Designing an antibody against a Lachnospiraceae poly(A) polymerase

The target is a poly(A) polymerase from Lachnospiraceae, or possibly one domain of it. Its binding site is a largely hydrophobic helical surface, bordered by strands and loops that carry charged residues.

Target sequence: MRIKANINVINFLRQVQKCRGEVLFETSEGDRIALKSTLSQYIFCTIARQPDLLQSCTIRFAQKNDKIFLKDFLYSDPNSSK

Starting antibody Fv: VH: QVQLQESGPGLVKPSETLSLTCTVSGFSGGIATRHWVRQAPGKGLEWLGVIIDPDIIPYNTPFTSRLTISVDTSKNQFSLKLSSVTAADTAVYYCARITISRNAHWGQGTLVTVSS VL: EIVLTQSPDFQSVTPKEKVTITCRASQSVNKELHWYQQKPDQSPKLLIKHATERASGIPSRFSGSGSGTDFTLTINSLEAEDAATYYCQQDFGLPATFGQGTKLEIK

Predicted structure:
């Protein structure tokens, strides 16, 4: 799932902490970081300062029901119907 | 071909400041964190701190009052200063650069001895 | 602080045998557990990242497993060059921490 433009980063990361499972942040080059870790949250803040880079990235959930916590920050996958 | 090299004095007197510089050379693309790690003789590895960006530099808790880590992007360098040293600070000091994809590059390490 | 406890502290091993080293975390680190090899007078070398993924250039005889609190490094057929100290390391929480190390020697 892709991240919306101009999100409130602090509110986004607060919602990530409410997720029961792991939340993976993936770059267009295939790099993966686990957003529930403190180190990864600092790295995410650095990436979020670069809007074009952030919008090329995706979010994956280990637990599908956790997506409800981030629904206001994420687009639906545009290719899911095919 | 990313290479890291620590430099600085190998001998420091007690109560003085230990100062080291890590020089990064070769191709260093991608988002990365930069770390300082030390190893006392015959002991294990101890993480000291990390540069996430110039304004976000978390330190290991025992070092928050004595340790300063900084970066000079114009020289591809990052530095460590540890004040008020004692014999307990005698160690091999390593610098490391770790990308978000976890390609890890370590310096060779430099022994710093704290002695009168 | 997340404490990592390795077992065993030391092992003397015959070449071509299978070696297993364990790492237990005091609290879950998910898959943010990494394995390093350190030979005498050398810097640490990354072997396994994210619990299970071999780093670039690492021979296939090295493998990692585990998630959460219990992790294993396996060397399936020990070579003489594998004599070293092995450390697990986590960076799920800060400060990042290392295990106490496991020294492997060749008989």
């Amino acid at each position: 799932m892709r991240i919306k433009a101009n999100i409130n980063v602090i509110n986004f990361l607060r919602q990530v902490q409410k997720c029961r499972g792991e939340v993976l942040f993936e770059t267009s080059e295939g790099d993966r970081i686990a957003l529930k870790s403190t180190l990864s949250q600092y790295i995410f803040c650095t990436i979020a300062r670069q809007p074009d880079l952030l919008q090329s990235c995706t979010i994956r959930f280990a637990q599908k029901n956790d997506k409800i916590f981030l629904k206001d920050f994420l687009y639906s996958d545009p290719n899911s119907s095919k | 071909q990313v290479q890291l090299q620590e430099s600085g004095p190998g001998l420091v007197k007690p109560s003085e400041t230990l100062s080291l510089t890590c020089t990064v050379s070769g191709f260093s693309g991608g988002i990365a964190t930069r770390h300082w790690v030390r190893q006392a003789p015959g002991k294990g590895l101890e993480w000291l701190g990390v540069i996430i960006d110039p304004d976000i530099i978390p330190y290991n808790t025992p070092f928050t009052s004595r340790l300063t880590i900084s970066v000079d992007t114009s020289k591809n360098q990052f530095s460590l200063k540890l004040s008020s040293v004692t014999a307990a600070d005698t160690a091999v000091y390593y610098c490391a650069r770790i990308t978000i994809s976890r390609n890890a590059h370590w310096g060779q390490g430099t022994l710093v001895t704290v002695s009168s | 602080e997340i404490v990592l406890t390795q077992s065993p502290d030391f092992q003397s091993v015959t070449p071509k045998e299978k070696v297993t080293i364990t790492c237990r975390a005091s609290q879950s680190v998910n898959k943010e557990l990494h394995w390093y090899q350190q030979k005498p007078d050398q810097s640490p070398k990354l072997l396994i990242k994210h619990a299970t993924e071999r780093a670039s250039g690492i021979p296939s005889r090295f493998s990692g497993s585990g998630s959460g609190t219990d992790f294993t490094l396996t060397i399936n057929s020990l070579e003489a060059e594998d004599a070293a100290t092995y450390y697990c390391q986590q960076d799920f929480g800060l400060p990042a921490t290392f295990g106490q190390g496991t020294k492997l020697e060749i008989k």

HC and LC mark the antibody's heavy and light chains, each numbered sequentially. Every trial mutates the best design so far, the incumbent, and only an improvement replaces it. All structures and binding changes here are computed predictions, not measurements.

Problem: What is HC I56M/S101F with LC F92L likely to do to binding?

Solution: Likely diminish it greatly. In the incumbent, HC I56 rests on target Y42, HC S101 on target D31, and LC F92 on target K36 and S37. The variant cannot be placed reliably, so which disturbance matters is unknown.

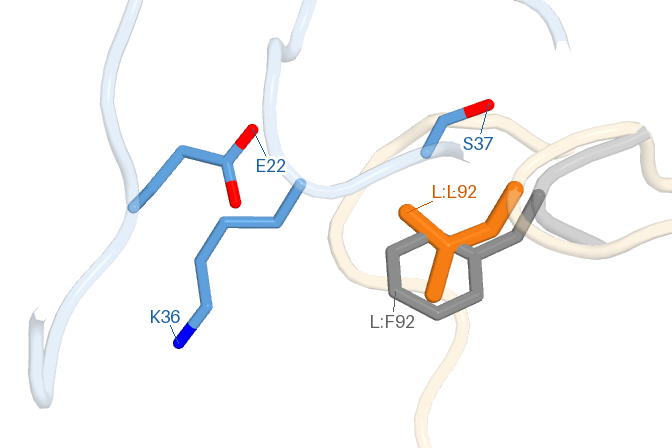
LC F92L near target E22, K36 and S37, with the old side chain gray, the new one orange and target residues blue. Here and below, any dashes link polar atoms that lie close in one sampled model; only those that persist from model to model count as bonds in the text.

Problem: Does HC I31E/I100M/S101N improve complementarity at the interface?

Solution: No, predicted binding worsens sharply. HC I31 and I100 originally cover target I47, I33 and I43, while HC I100 and S101 meet target D31. A glutamate beside hydrophobic residues could be costly, but there is no trustworthy structure to check.

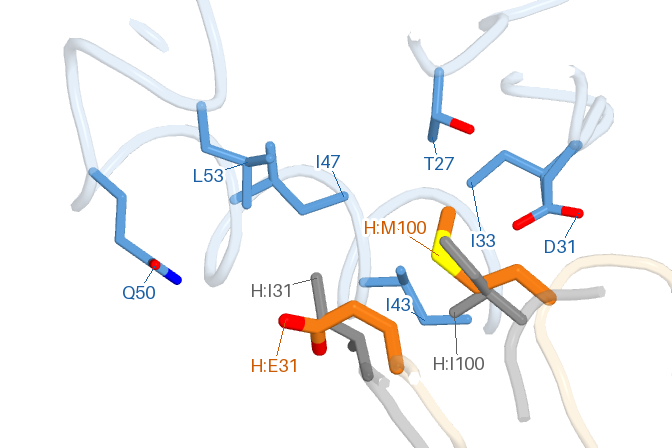
HC I31E/I100M near target D31, I33, I43 and I47.

Problem: Is complex formation favoured or disfavoured by HC I52V?

Solution: Favoured, the prediction says, and this becomes the incumbent. In CDR-H2, valine keeps isoleucine's contacts with target Y42 and I43 but gives up L39. Being one carbon smaller, it may sit more comfortably against the helix.

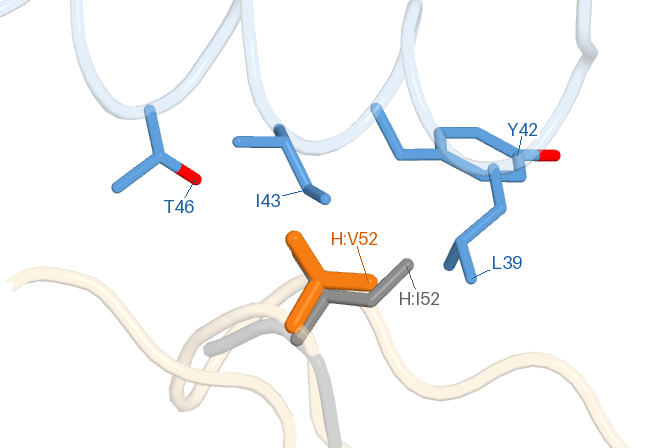
HC I52V beside target L39, Y42, I43 and T46.

Problem: What is the binding outcome of HC D55F with LC D91T/G93P?

Solution: Severely impaired predicted binding. Beforehand, LC D91 lies against target L39, while HC D55 and LC G93 graze target R49 and T38, respectively. Losing an acid near arginine or stiffening CDR-L3 might hurt, though the new geometry is uncertain.

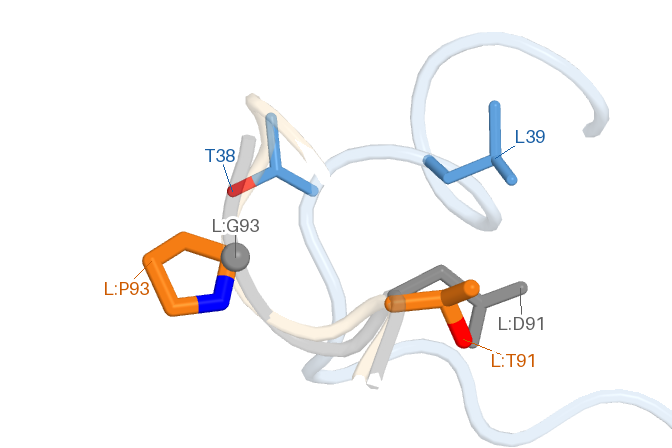
LC D91T/G93P, overlaid on the earlier design's pose, near target T38 and L39.

Problem: Does the variant with HC V52I/I100V and LC L94I enhance binding?

Solution: No, it is expected to reduce binding substantially. HC I52 regains target L39, HC V100 adds target I33 to D31 and I43, and LC I94 adds target L39 to T38 and Y42. These extra contacts do not explain the loss, although V52I undoes an earlier gain.

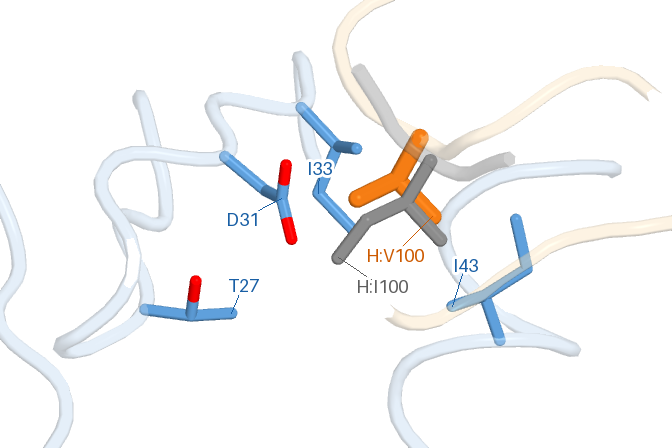
HC I100V near target T27, D31, I33 and I43.

Problem: What is HC T33S/I100L with LC N30R likely to do to binding?

Solution: Likely enhance it, and all three mutations carry forward. In CDR-L1, R30 turns a hydrogen bond with target E22 into a salt bridge and leans on target K36 despite their like charges. HC L100 retains target D31 and I43, while HC S33 leaves target I43 and just brushes L39.

Elsewhere, HC V50 reaches target L39, and HC V52 gains target T46 and a backbone hydrogen bond to Y42, though LC L94 loses that tyrosine. The salt bridge plausibly helps, but its effect is not isolated.

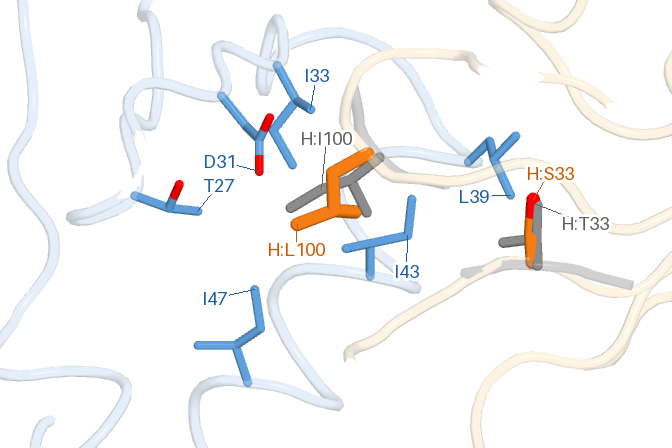
HC T33S/I100L near target D31, I33, L39 and I43.

Problem: Does HC I31V/I51L/R102L improve the fit to the target?

Solution: No, modelled binding is much worse. HC I31 had contacted target I47, while HC I51 and R102 only skimmed target Y42 and L39, respectively. Valine may shorten a useful hydrophobic reach, but no dependable complex emerges to show it.

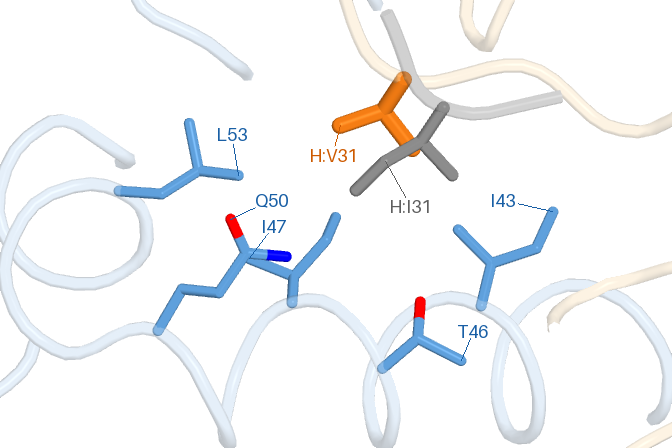
HC I31V near target I43, T46 and I47.

Problem: Is complex formation favoured or disfavoured by HC I51H/L100Y with LC R30W?

Solution: Strongly disfavoured in the prediction, with no clear binding orientation. HC I51 was marginal to target Y42, but tryptophan cannot keep LC R30's salt bridge to target E22. Tyrosine may also crowd HC L100's place against target D31 and I43.

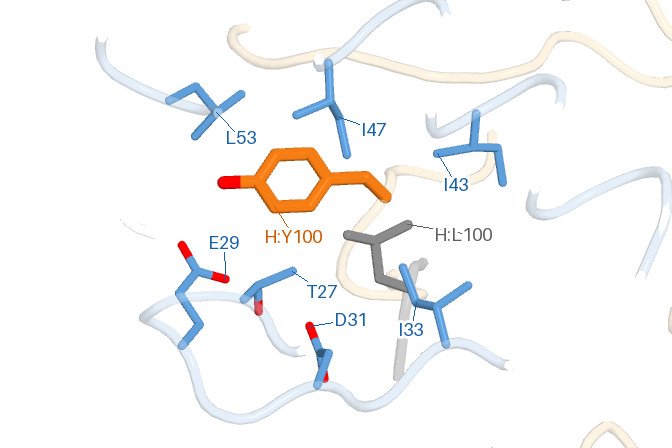
HC L100Y near target D31, I33 and I43.

Problem: How does binding fare with HC S33A/V50I and LC R30S?

Solution: It is predicted to be badly impaired. Both HC positions lie by target L39, and serine at LC 30 lacks the charge to pair with target E22. That loss is a reasonable suspect, although the variant's contacts remain unresolved.

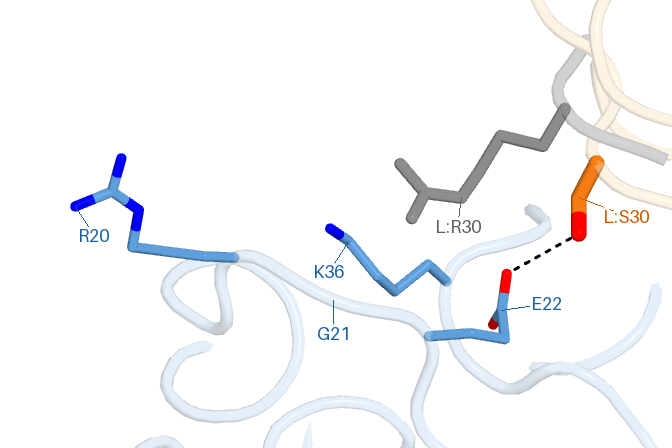
LC R30S near target R20, G21, E22 and K36.

Problem: Does the variant with HC I56W and LC R30K/D91N enhance binding?

Solution: No, computed binding falls steeply. HC I56 nestles against target Y42, C45 and R49, where tryptophan may be too bulky. LC R30K keeps the charge that pairs with target E22, and LC D91N neutralises a residue touching target L39. No reliable structure distinguishes these effects.

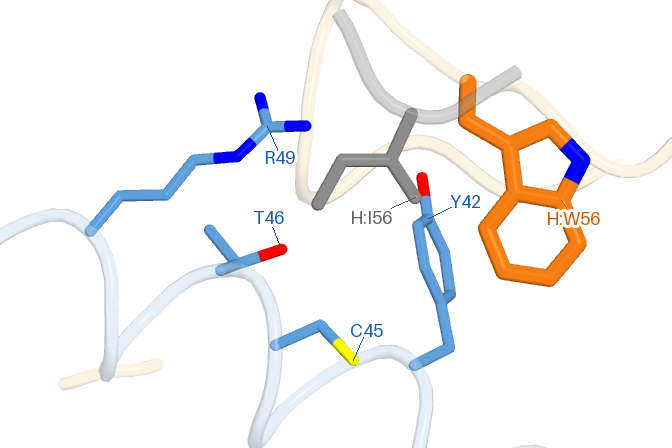
HC I56W beside target Y42, C45, T46 and R49.

Problem: What is HC P58S/T99D/N103E likely to do to binding?

Solution: Likely enhance it, making this the incumbent. HC S58 meets target Y42, where proline had no stable contact. Positions 99 and 103 in CDR-H3 make no lasting target contact before or after, so any contribution is probably indirect.

Meanwhile, HC I31 gains target I43 and T46, and HC H35 replaces HC V50 against target L39. HC V52 and D53 lose backbone hydrogen bonds to target Y42. The loops seem to resettle, and no single mutation can take the credit.

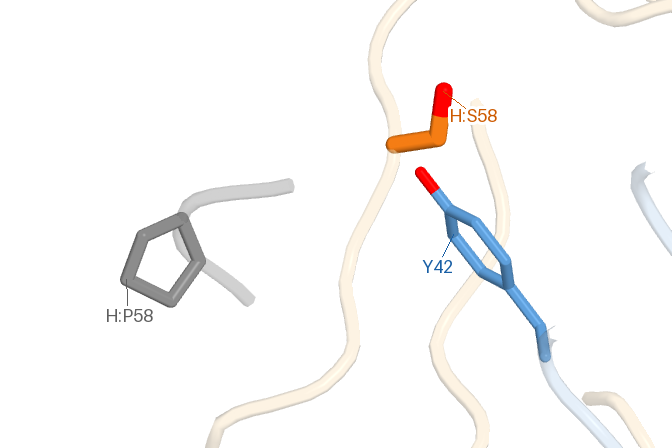
HC P58S beside target Y42, with the old binder overlaid on the new pose.

Problem: Does HC V52Q/L100R with LC D91F improve complementarity?

Solution: No, predicted binding worsens greatly. HC Q52 hydrogen-bonds to target T46 but loses I43. HC R100 forms salt bridges with target E29 and D31, and LC F91 extends from target L39 to T38 and Y42. However, HC H35, HC S58 and LC R30 lose packing, suggesting that the larger residues displace their neighbours.

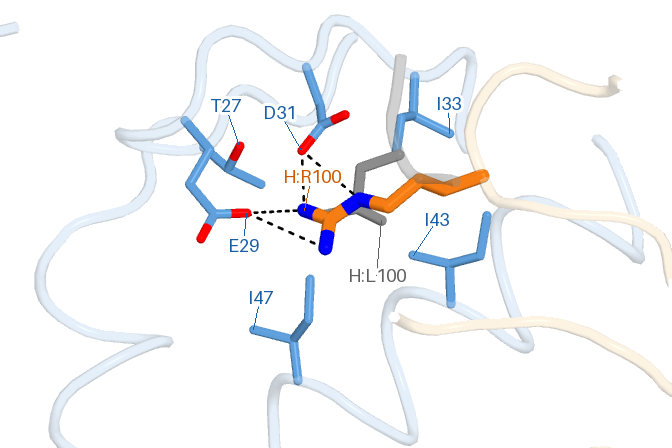
HC L100R near target E29, D31 and I43.

Problem: Is complex formation favoured or disfavoured by HC A32L/S33D with LC L94V?

Solution: Heavily disfavoured, by a prediction that leaves the placement unclear. HC A32 and S33 lightly touch target I43, where added bulk or charge may fit poorly. Valine might also fall short of LC L94's contacts with target T38 and Y42.

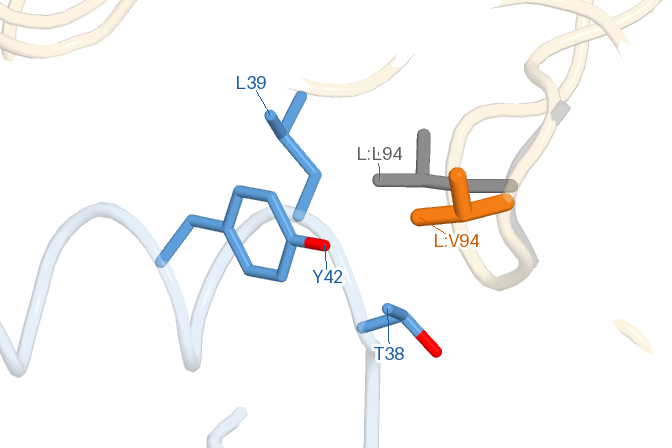
LC L94V, overlaid on the earlier design's pose, near target T38, L39 and Y42.

Problem: What is the binding outcome of HC D55Q with LC R30Q/F92L?

Solution: Greatly impaired modelled binding. HC D55's salt bridge to target R49 becomes a hydrogen bond, and LC R30's bridge to target E22 disappears. LC L92 keeps its backbone bond to target T38 but loses K36, and CDR-H2 loses packing against target C45 and T46. Weaker charge pairing probably contributes.

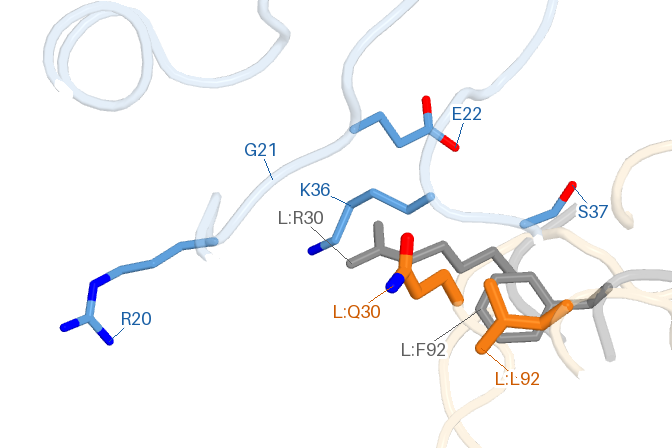
LC R30Q/F92L near target E22, K36 and S37.

Problem: Does the HC I31Y variant enhance binding?

Solution: No, it is predicted to reduce binding sharply. Tyrosine keeps target T46 and I47, reaches L53 and hydrogen-bonds to Q50, but abandons I43. Although HC L100 picks up that isoleucine, HC D53 loses its hydrogen bond to target T46, HC I56 leaves target C45, and HC S58 leaves target Y42. The ring may push CDR-H2 out of position.

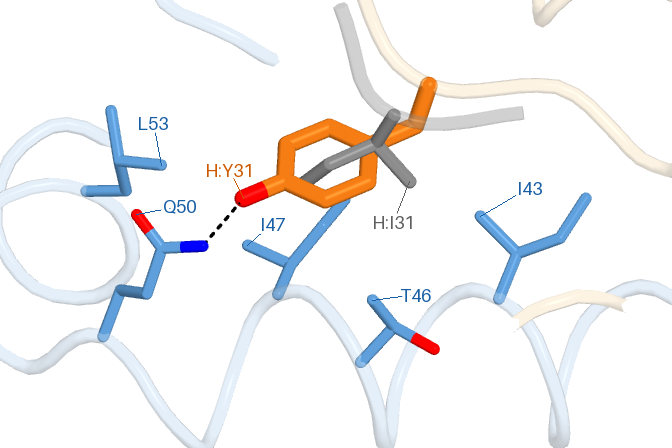
HC I31Y near target I43, T46, I47, Q50 and L53.

Problem: What is HC D53M with LC F92I/L94V likely to do to binding?

Solution: Likely diminish it greatly. Methionine cannot reproduce HC D53's salt bridge to target R49 and is a poor hydrogen-bond partner for target T46. The LC mutations shrink side chains that touched target K36, S37, T38 and Y42. Either change could matter, as no convincing complex emerges.

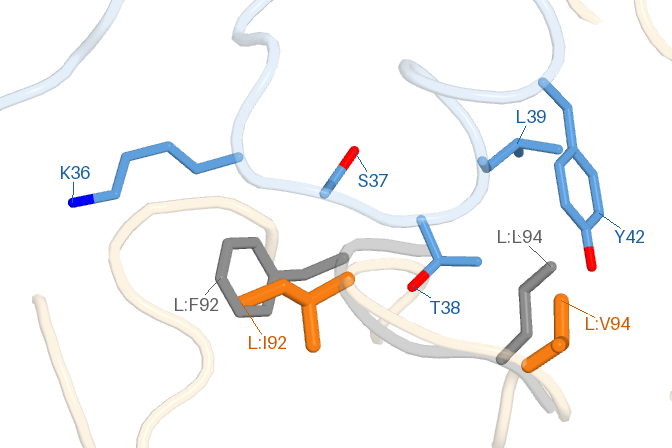
LC F92I/L94V near target K36, S37, T38 and Y42.

The best design carries HC T33S/I52V/P58S/T99D/I100L/N103E and LC N30R. It is predicted to bind far better than the start, with a confidently modelled interface.

Final sequence: VH: QVQLQESGPGLVKPSETLSLTCTVSGFSGGIASRHWVRQAPGKGLEWLGVIVDPDIISYNTPFTSRLTISVDTSKNQFSLKLSSVTAADTAVYYCARIDLSREAHWGQGTLVTVSS VL: EIVLTQSPDFQSVTPKEKVTITCRASQSVRKELHWYQQKPDQSPKLLIKHATERASGIPSRFSGSGSGTDFTLTINSLEAEDAATYYCQQDFGLPATFGQGTKLEIK

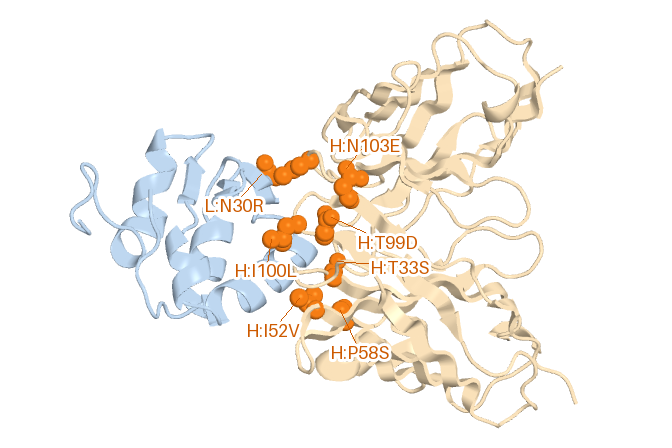
The final complex, with the target pale blue, the antibody pale orange and side chains that differ from the start as orange spheres.

The predictions favour compact aliphatic residues at HC 31, 52 and 56 against the target helix from Y42 to I47. The cleanest evidence is for isoleucine over tyrosine at HC 31 and valine over isoleucine at HC 52. Around them, HC S58 and LC L94 meet target Y42, HC H35 and LC D91 cover target L39, and HC L100 touches target D31. Aromatic LC F92 lies along target K36 and S37, with its backbone bonded to T38.

At the edges, the favoured designs pair charges: aspartates at HC 53 and 55 for target R49, and arginine at LC 30 for target E22. The predictions argue against removing these pairs or crowding the helix with bulky or newly charged residues, even when that adds contacts, though most of this evidence comes from combined mutations.